# Reshaping a minibinder against an Oceanobacillus DnaA domain protein

The target was a DnaA N-terminal domain-containing protein from Oceanobacillus.

Target sequence: MGIWQKVLEKISYQISKPSFDTWFKKTTAEFVEDALTVYSSSEFTIDWLKEKYSTLIAESVKEVTGEDYSIHFEVTEENEKLASIFPNAYFESSPNDTDSISRLERKIDRLEQKIQQLINVKRLDERAEQLEERISKLEEKVK

Starting minibinder: SPRFSAAEFRAKISRLIELANSGDASAEALLNAARDLVEALERQLEDDPGDEDLIEALEIARRFIRWVRRRQ

Backbone model:
């Protein structure tokens, strides 16, 4: 078990499973001298990790290694996984595959349908108007 | 009406994040789904206002909306 996997195991006991699965499950890391760089393919995840979990990561790394590390975060691609597993299929399915766009659109439609099932039907119109108003107010504040 | 766990809301958020990372989903589609997710979270929090896992899910969803809008 690598050092980062031991750190992730320690973190998994300190936060909820949904939080671990959202933020940490798909991360990798590199230890070089006194620095640790944490990688994710998601820029949004990296921004969240920096803001909310920097201290927990630093503390967990110190508990596992006994050393203080400076913590850095970087966005990276997952190309090695796909390329190493299916090199020819990767070429055929990634760059020019309109079926993959259609699959993503269907995923969006399914997610929207599931979210609509969460909404109380008798208040759909009123809540939709309230939601748009709230988001518009948030957008005005973010100048 | 049925209640959803924080884990179910977080799974929906994770799927939206993955769709945004793919670059194949439009910002409009991402925002529409995320806004409906926020509404569902806000409604359930009316019944459980101290549920910290739902509060965190709501914070994530709202921040995701702002993040998508900034990248447009």
């Amino acid at each position: 078990m690598g050092i980062w996997q031991k750190v992730l195991e320690k973190i998994s006991y300190q936060i909820s499973k949904p939080s671990f699965d959202t933020w940490f499950k798909k991360t990798t890391a590199e230890f070089v001298e006194d620095a640790l760089t944490v990688y994710s393919s998601s820029e949004f995840t990296i921004d969240w990790l920096k803001e909310k979990y920097s201290t927990l990561i630093a503390e967990s790394v110190k508990e596992v290694t006994g050393e203080d590390y400076s913590i850095h975060f970087e966005v990276t691609e997952e190309n090695e996984k796909l390329a190493s597993i299916f090199p020819n299929a990767y070429f055929e399915s990634s760059p020019n595959d309109t079926d993959s766009i259609s699959r993503l659109e269907r995923k969006i439609d399914r997610l929207e349908q599931k979210i609509q099932q969460l909404i109380n039907v008798k208040r759909l119109d009123e809540r939709a108007e309230q939601l748009e108003e709230r988001i518009s107010k948030l957008e005005e504040k973010v100048k | 009406s049925p209640r959803f766990s924080a884990a179910e809301f977080r799974a929906k958020i994770s799927r939206l994040i993955e769709l945004a990372n793919s670059g194949d989903a439009s910002a409009e589609a991402l925002l529409n789904a995320a806004r409906d997710l926020v509404e569902a979270l806000e409604r359930q929090l009316e019944d459980d206002p101290g549920d910290e896992d739902l509060i965190e899910a709501l914070e994530i969803a709202r921040r995701f909306i702002r993040w998508v809008r900034r990248r447009q």

Every structure and effect here was predicted, and nothing rests on measured binding.

## The first helix

The first design made the substitution R10->L. The binder's R10 had rested against the target's P18 and S19 and hydrogen-bonded to S19 and T22. The mutant was predicted to bind more avidly than the starting design and became the running best.

L10 gave up the hydrogen bonds but stayed against P18 and S19. The binder shifted, bringing its A7, S14 and L19 against the target's P18, T22 and I108, respectively. A nonpolar side chain probably suited the proline ring better than a long, charged one.

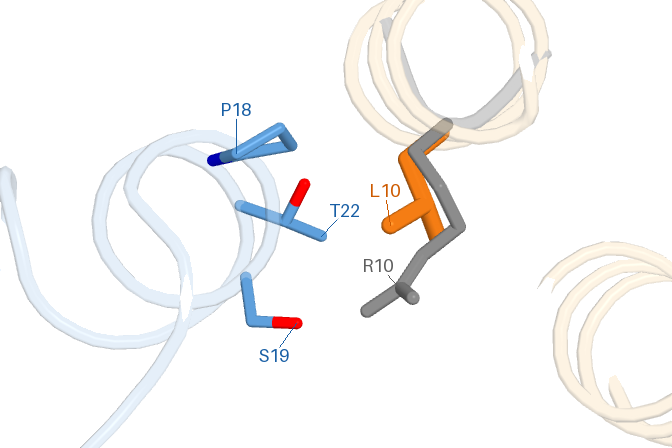
R10->L beside the target's P18, S19 and T22, with the old side chain in gray, the new one in orange and target residues in blue. Throughout, dashed lines are the polar contacts of just the one model drawn; a bond that most other predictions lack is treated as absent in the text.

Next came N21->Q, at a binder asparagine that hydrogen-bonded to the target's S41 and nestled against S41 and S42. The predicted binding outlook was strongly negative, and the substitution was dropped. The variant could not be placed reliably on the target. Glutamine carries the same amide one carbon farther out, which may have been too long a reach beside this loop.

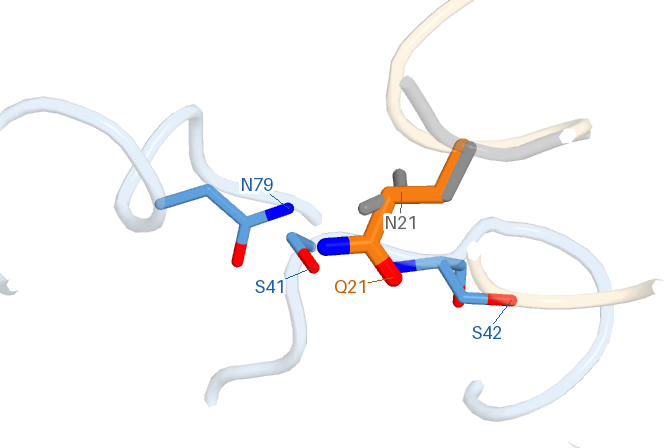
N21->Q laid onto the earlier pose, near the target's S41, S42 and N79.

Another design paired N21->Q, facing the same serines, with I60->F in the binder's third helix, where I60 touched the target's W23, F44 and W48. This variant was dropped, with weaker predicted binding than the running best. Its placement was again uncertain. The setback was smaller than with N21->Q alone, but two unreliable models said little about the phenylalanine.

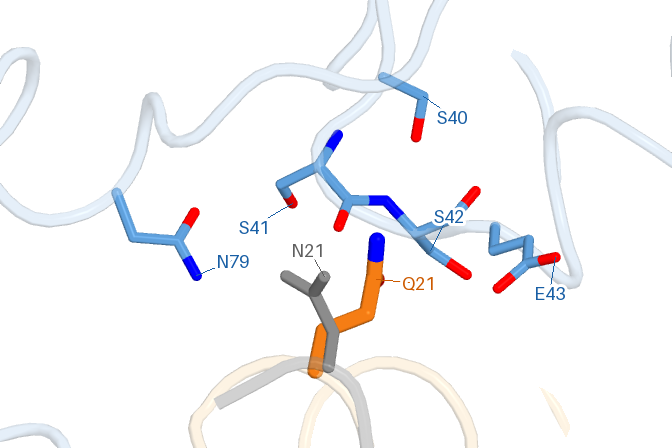
N21->Q from the paired design, laid onto the earlier pose near the target's S41, S42 and E43.

R15->S shortened a binder arginine that leaned on the target's I108. The mutant was expected to bind more avidly than the running best and took its place. S15 made no lasting target contact, and the binder adopted a different pose. Losing the long side chain may have let it settle more favorably, though the contacts did not show how.

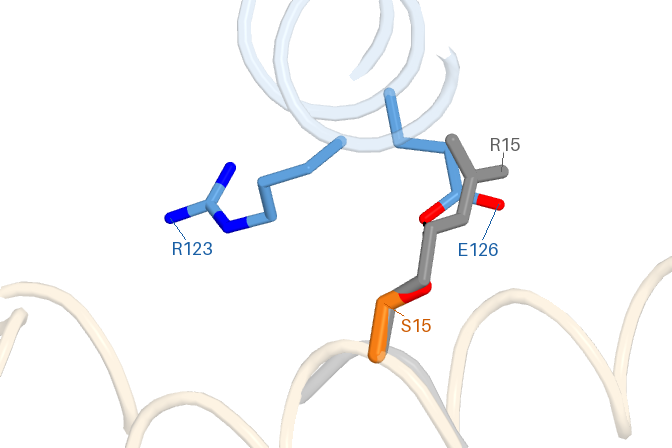
R15->S, with the target's R123 and E126 drawn.

## The aromatic patch and the second helix

I60->T changed the binder isoleucine lying against the target's W23, F44 and W48. The computed outlook for binding was strongly negative, so I60 stayed.

Threonine still reached the same aromatic rings. Elsewhere, the binder's E56 traded its contact with W48 for hydrogen bonds to the target's S19 and Y53, its D24 met L111, and its N21 lost the bond to S41. The likely problem was a smaller, polar side chain in a greasy site, where burying a hydroxyl is costly.

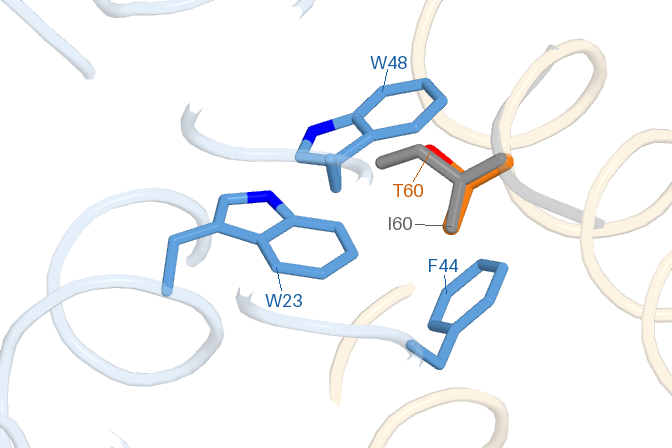
I60->T among the target's W23, F44 and W48.

D36->R reversed a charge on the binder's second helix, at a residue with no persistent target contact. The variant was predicted to bind worse and was discarded. R36 found no partner either. As the pose shifted, the binder's N21 gained a hydrogen bond to the backbone of the target's S41, and its E56 left W48. These changes offered no clear explanation.

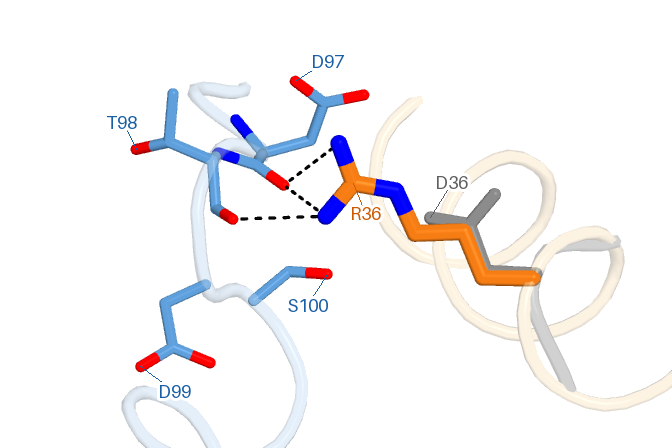
D36->R, with the target's D97, T98, D99 and S100 drawn.

## Around the target's P18 and E51

L10->A trimmed the binder leucine covering the target's P18 and S19. The mutant was predicted to bind far less avidly than the running best, and leucine was retained. No dependable pose emerged. Since leucine had also outdone arginine here, the site seemed to need nonpolar bulk, which a lone methyl group could not supply.

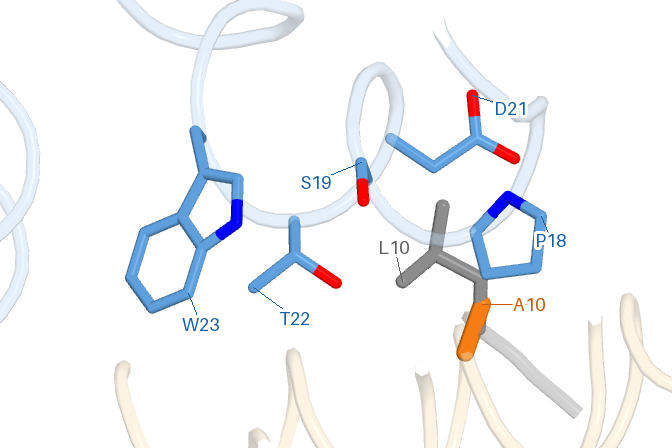
L10->A near the target's P18, S19, T22 and W23.

R63->K altered a binder residue that lay across the target's F44 and W48 and formed a salt bridge with E51. The predicted binding outlook was neutral, and the running best stood. Lysine preserved those interactions, although the pose moved and the binder's E56 lost touch with W48. A flexible carbon chain with a positive tip apparently did much the same job in either form.

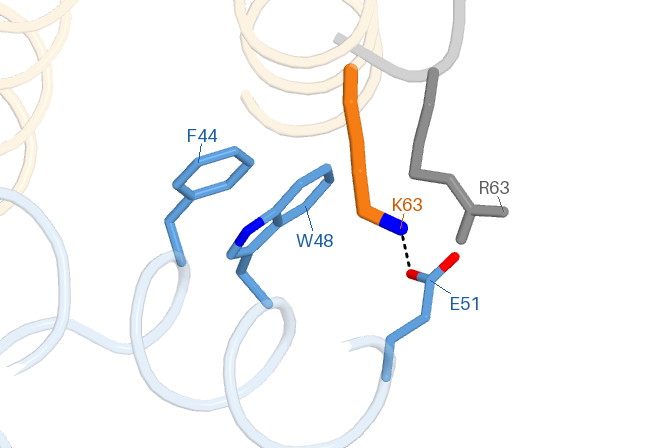
R63->K beside the target's F44, W48 and E51.

## The edges of the interface

One design combined S15->R with E18->Y. The binder's S15 had no regular partner, while its E18 formed a salt bridge with the target's K26. The variant was dropped because it was expected to bind worse.

Neither new side chain held a target contact, and in the shifted pose the binder's N21 lost its hydrogen bond to S41. Restoring arginine undid an earlier gain and may account for the decline, but the tyrosine's share could not be separated out.

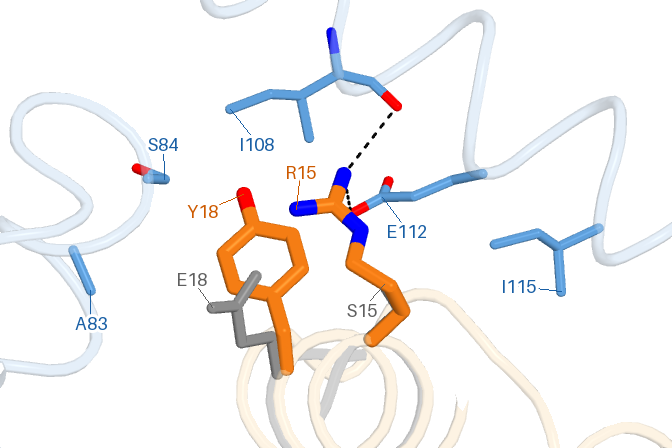
S15->R and E18->Y, with target residues including I108, E112 and I115.

D24->K changed a binder loop residue that only grazed the target's E112. The mutant was predicted to bind about as well as the running best and was not adopted. The pose shifted and K24 lay against the target's I108, a peripheral contact that seemed to add little.

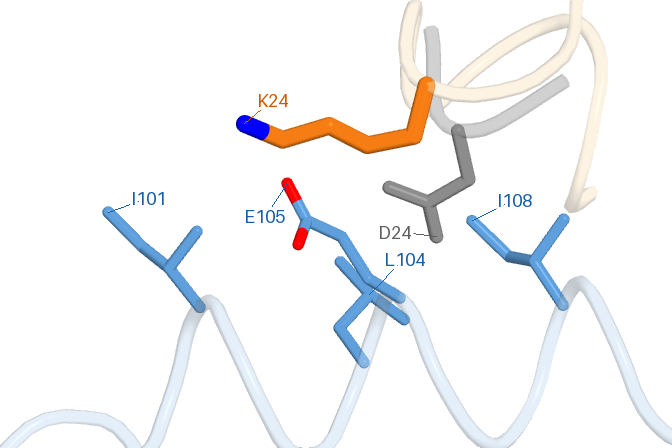
D24->K near the target's I101, L104, E105 and I108.

E18->A and R63->I were then made together. The binder's E18 had paired with the target's K26, and its R63 had paired with E51 while covering F44 and W48. The modelled binding outlook was strongly negative, and neither substitution was kept.

The binder had no trustworthy placement. Both salt bridges had become impossible, and a short, branched isoleucine may have covered the rings poorly, but neither substitution was tested alone.

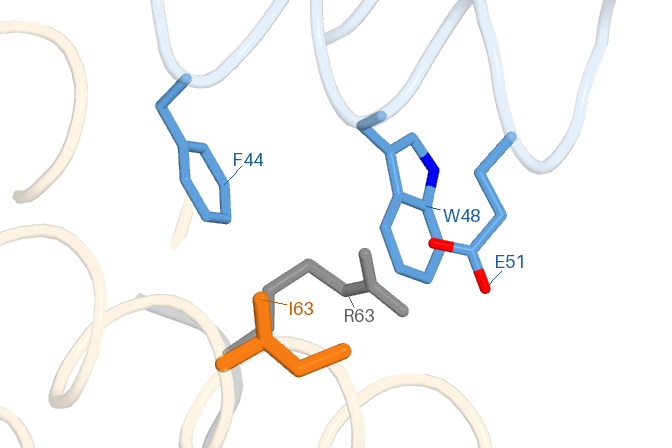
R63->I laid onto the earlier pose, beside the target's F44, W48 and E51.

The next pair was A7->L and K12->G. The binder's A7 touched the target's P18, whereas its K12 had no consistent target contact. The variant was dropped, with far weaker predicted binding. The model gave no convincing pose. Leucine might have crowded the proline, or glycine might have loosened the binder's first helix, and this design could not tell the two apart.

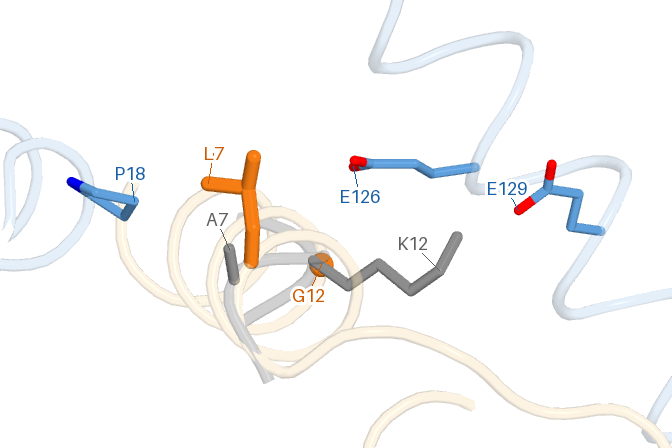
A7->L and K12->G laid onto the earlier pose, with the target's P18, E126 and E129.

R70->Y replaced a binder arginine that just brushed the target's D47. The mutant was expected to bind much as the running best did, so it was left behind. The pose shifted and the tyrosine made no stable contact, suggesting that this position contributed little with either residue.

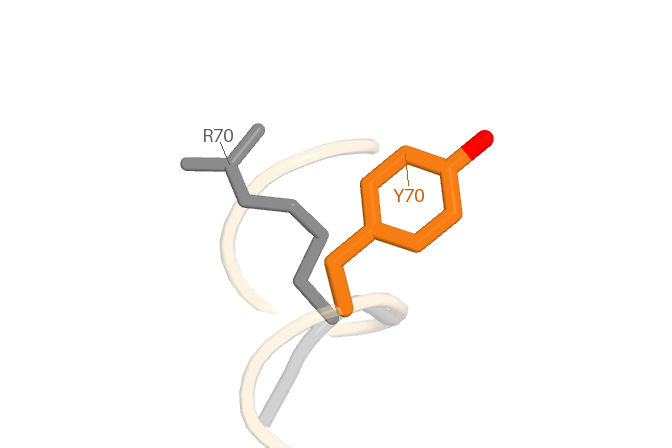
R70->Y, with no target residue close enough to be drawn.

## The serine loop and the helix beside it

N21->H revisited the binder asparagine that sat against the target's S41 and S42 and hydrogen-bonded to S41. The predicted binding outlook was strongly negative, and asparagine stayed. As with glutamine, the binder could not be docked with confidence. Both replacements can form hydrogen bonds but are larger than asparagine, so limited room was a plausible cause.

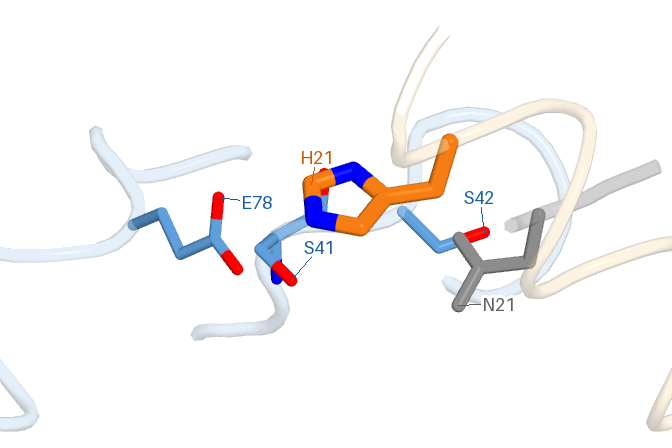
N21->H near the target's S41, S42 and E78.

R63->F replaced the binder arginine that spanned the target's F44 and W48 and formed a salt bridge with E51. The variant was a keeper, with better predicted binding, and became the running best.

F63 lay against the target's F44, D47, W48 and E51. In the shifted pose, the binder's W67 gained contact and a hydrogen bond with D47, and its E56 left W48 and hydrogen-bonded to Y53. The binder also lost the salt bridge from its E18 to K26 and the hydrogen bond from its N21 to S41. A broad ring against the target's aromatics apparently outweighed those losses and the missing charge pair with E51.

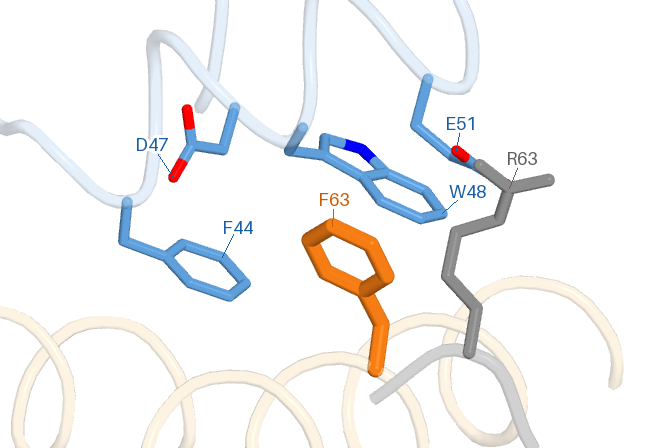
R63->F against the target's F44, D47, W48 and E51.

S22->D and A57->N changed two binder residues, on the first and third helices, that had no sustained target contact. The double mutant was predicted to bind more avidly than the running best, and both substitutions were kept.

Neither new residue engaged the target. With a shift in pose, the binder's L10 reached the target's W23, its I60 left F44, and its E59 came close to the similarly charged E51. Better burial of L10 may have helped, but the contacts did not explain the gain or credit either substitution.

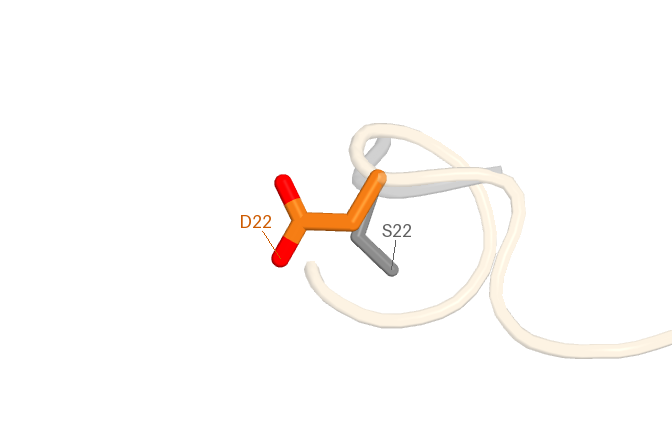
S22->D, with no target residue close enough to be drawn.

## What the target wants

The best design overall carried R10->L, R15->S, S22->D, A57->N and R63->F. It was predicted to bind far better than the starting design, with a confidently modelled interface.

Final minibinder: SPRFSAAEFLAKISSLIELANDGDASAEALLNAARDLVEALERQLEDDPGDEDLIENLEIARFFIRWVRRRQ

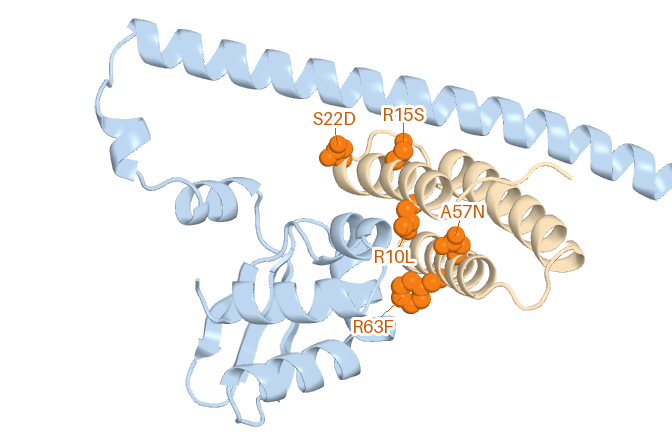
The final complex, with the target in pale blue, the binder in pale orange and the side chains that differ from the start as orange spheres.

The predictions favored nonpolar coverage of the target's P18, W23, F44 and W48. On the binder's first helix, that meant leucine at position 10 against P18 and W23, with A7 beside P18 and I17 against W23 and F44. On the third helix, it meant isoleucine at 60 against W23 and W48, and phenylalanine at 63 across F44 and W48. The binder's F64 and W67, never varied, also covered F44.

Polar contacts lined this core, joining the binder's E56 to the target's Y53, E59 to K52, and W67 to D47, though none was tested directly. Away from the core, the predictions favored serine over arginine at binder position 15, and D22 and N57 as a pair. They were indifferent to the substitutions tried at 24 and 70.

In the binder, the predictions argued against alanine at 10, threonine at 60, arginine at 36, and enlarging N21 to glutamine or histidine. They favored well-fitted hydrophobic side chains at positions 10 and 63 even at the cost of hydrogen bonds or a salt bridge.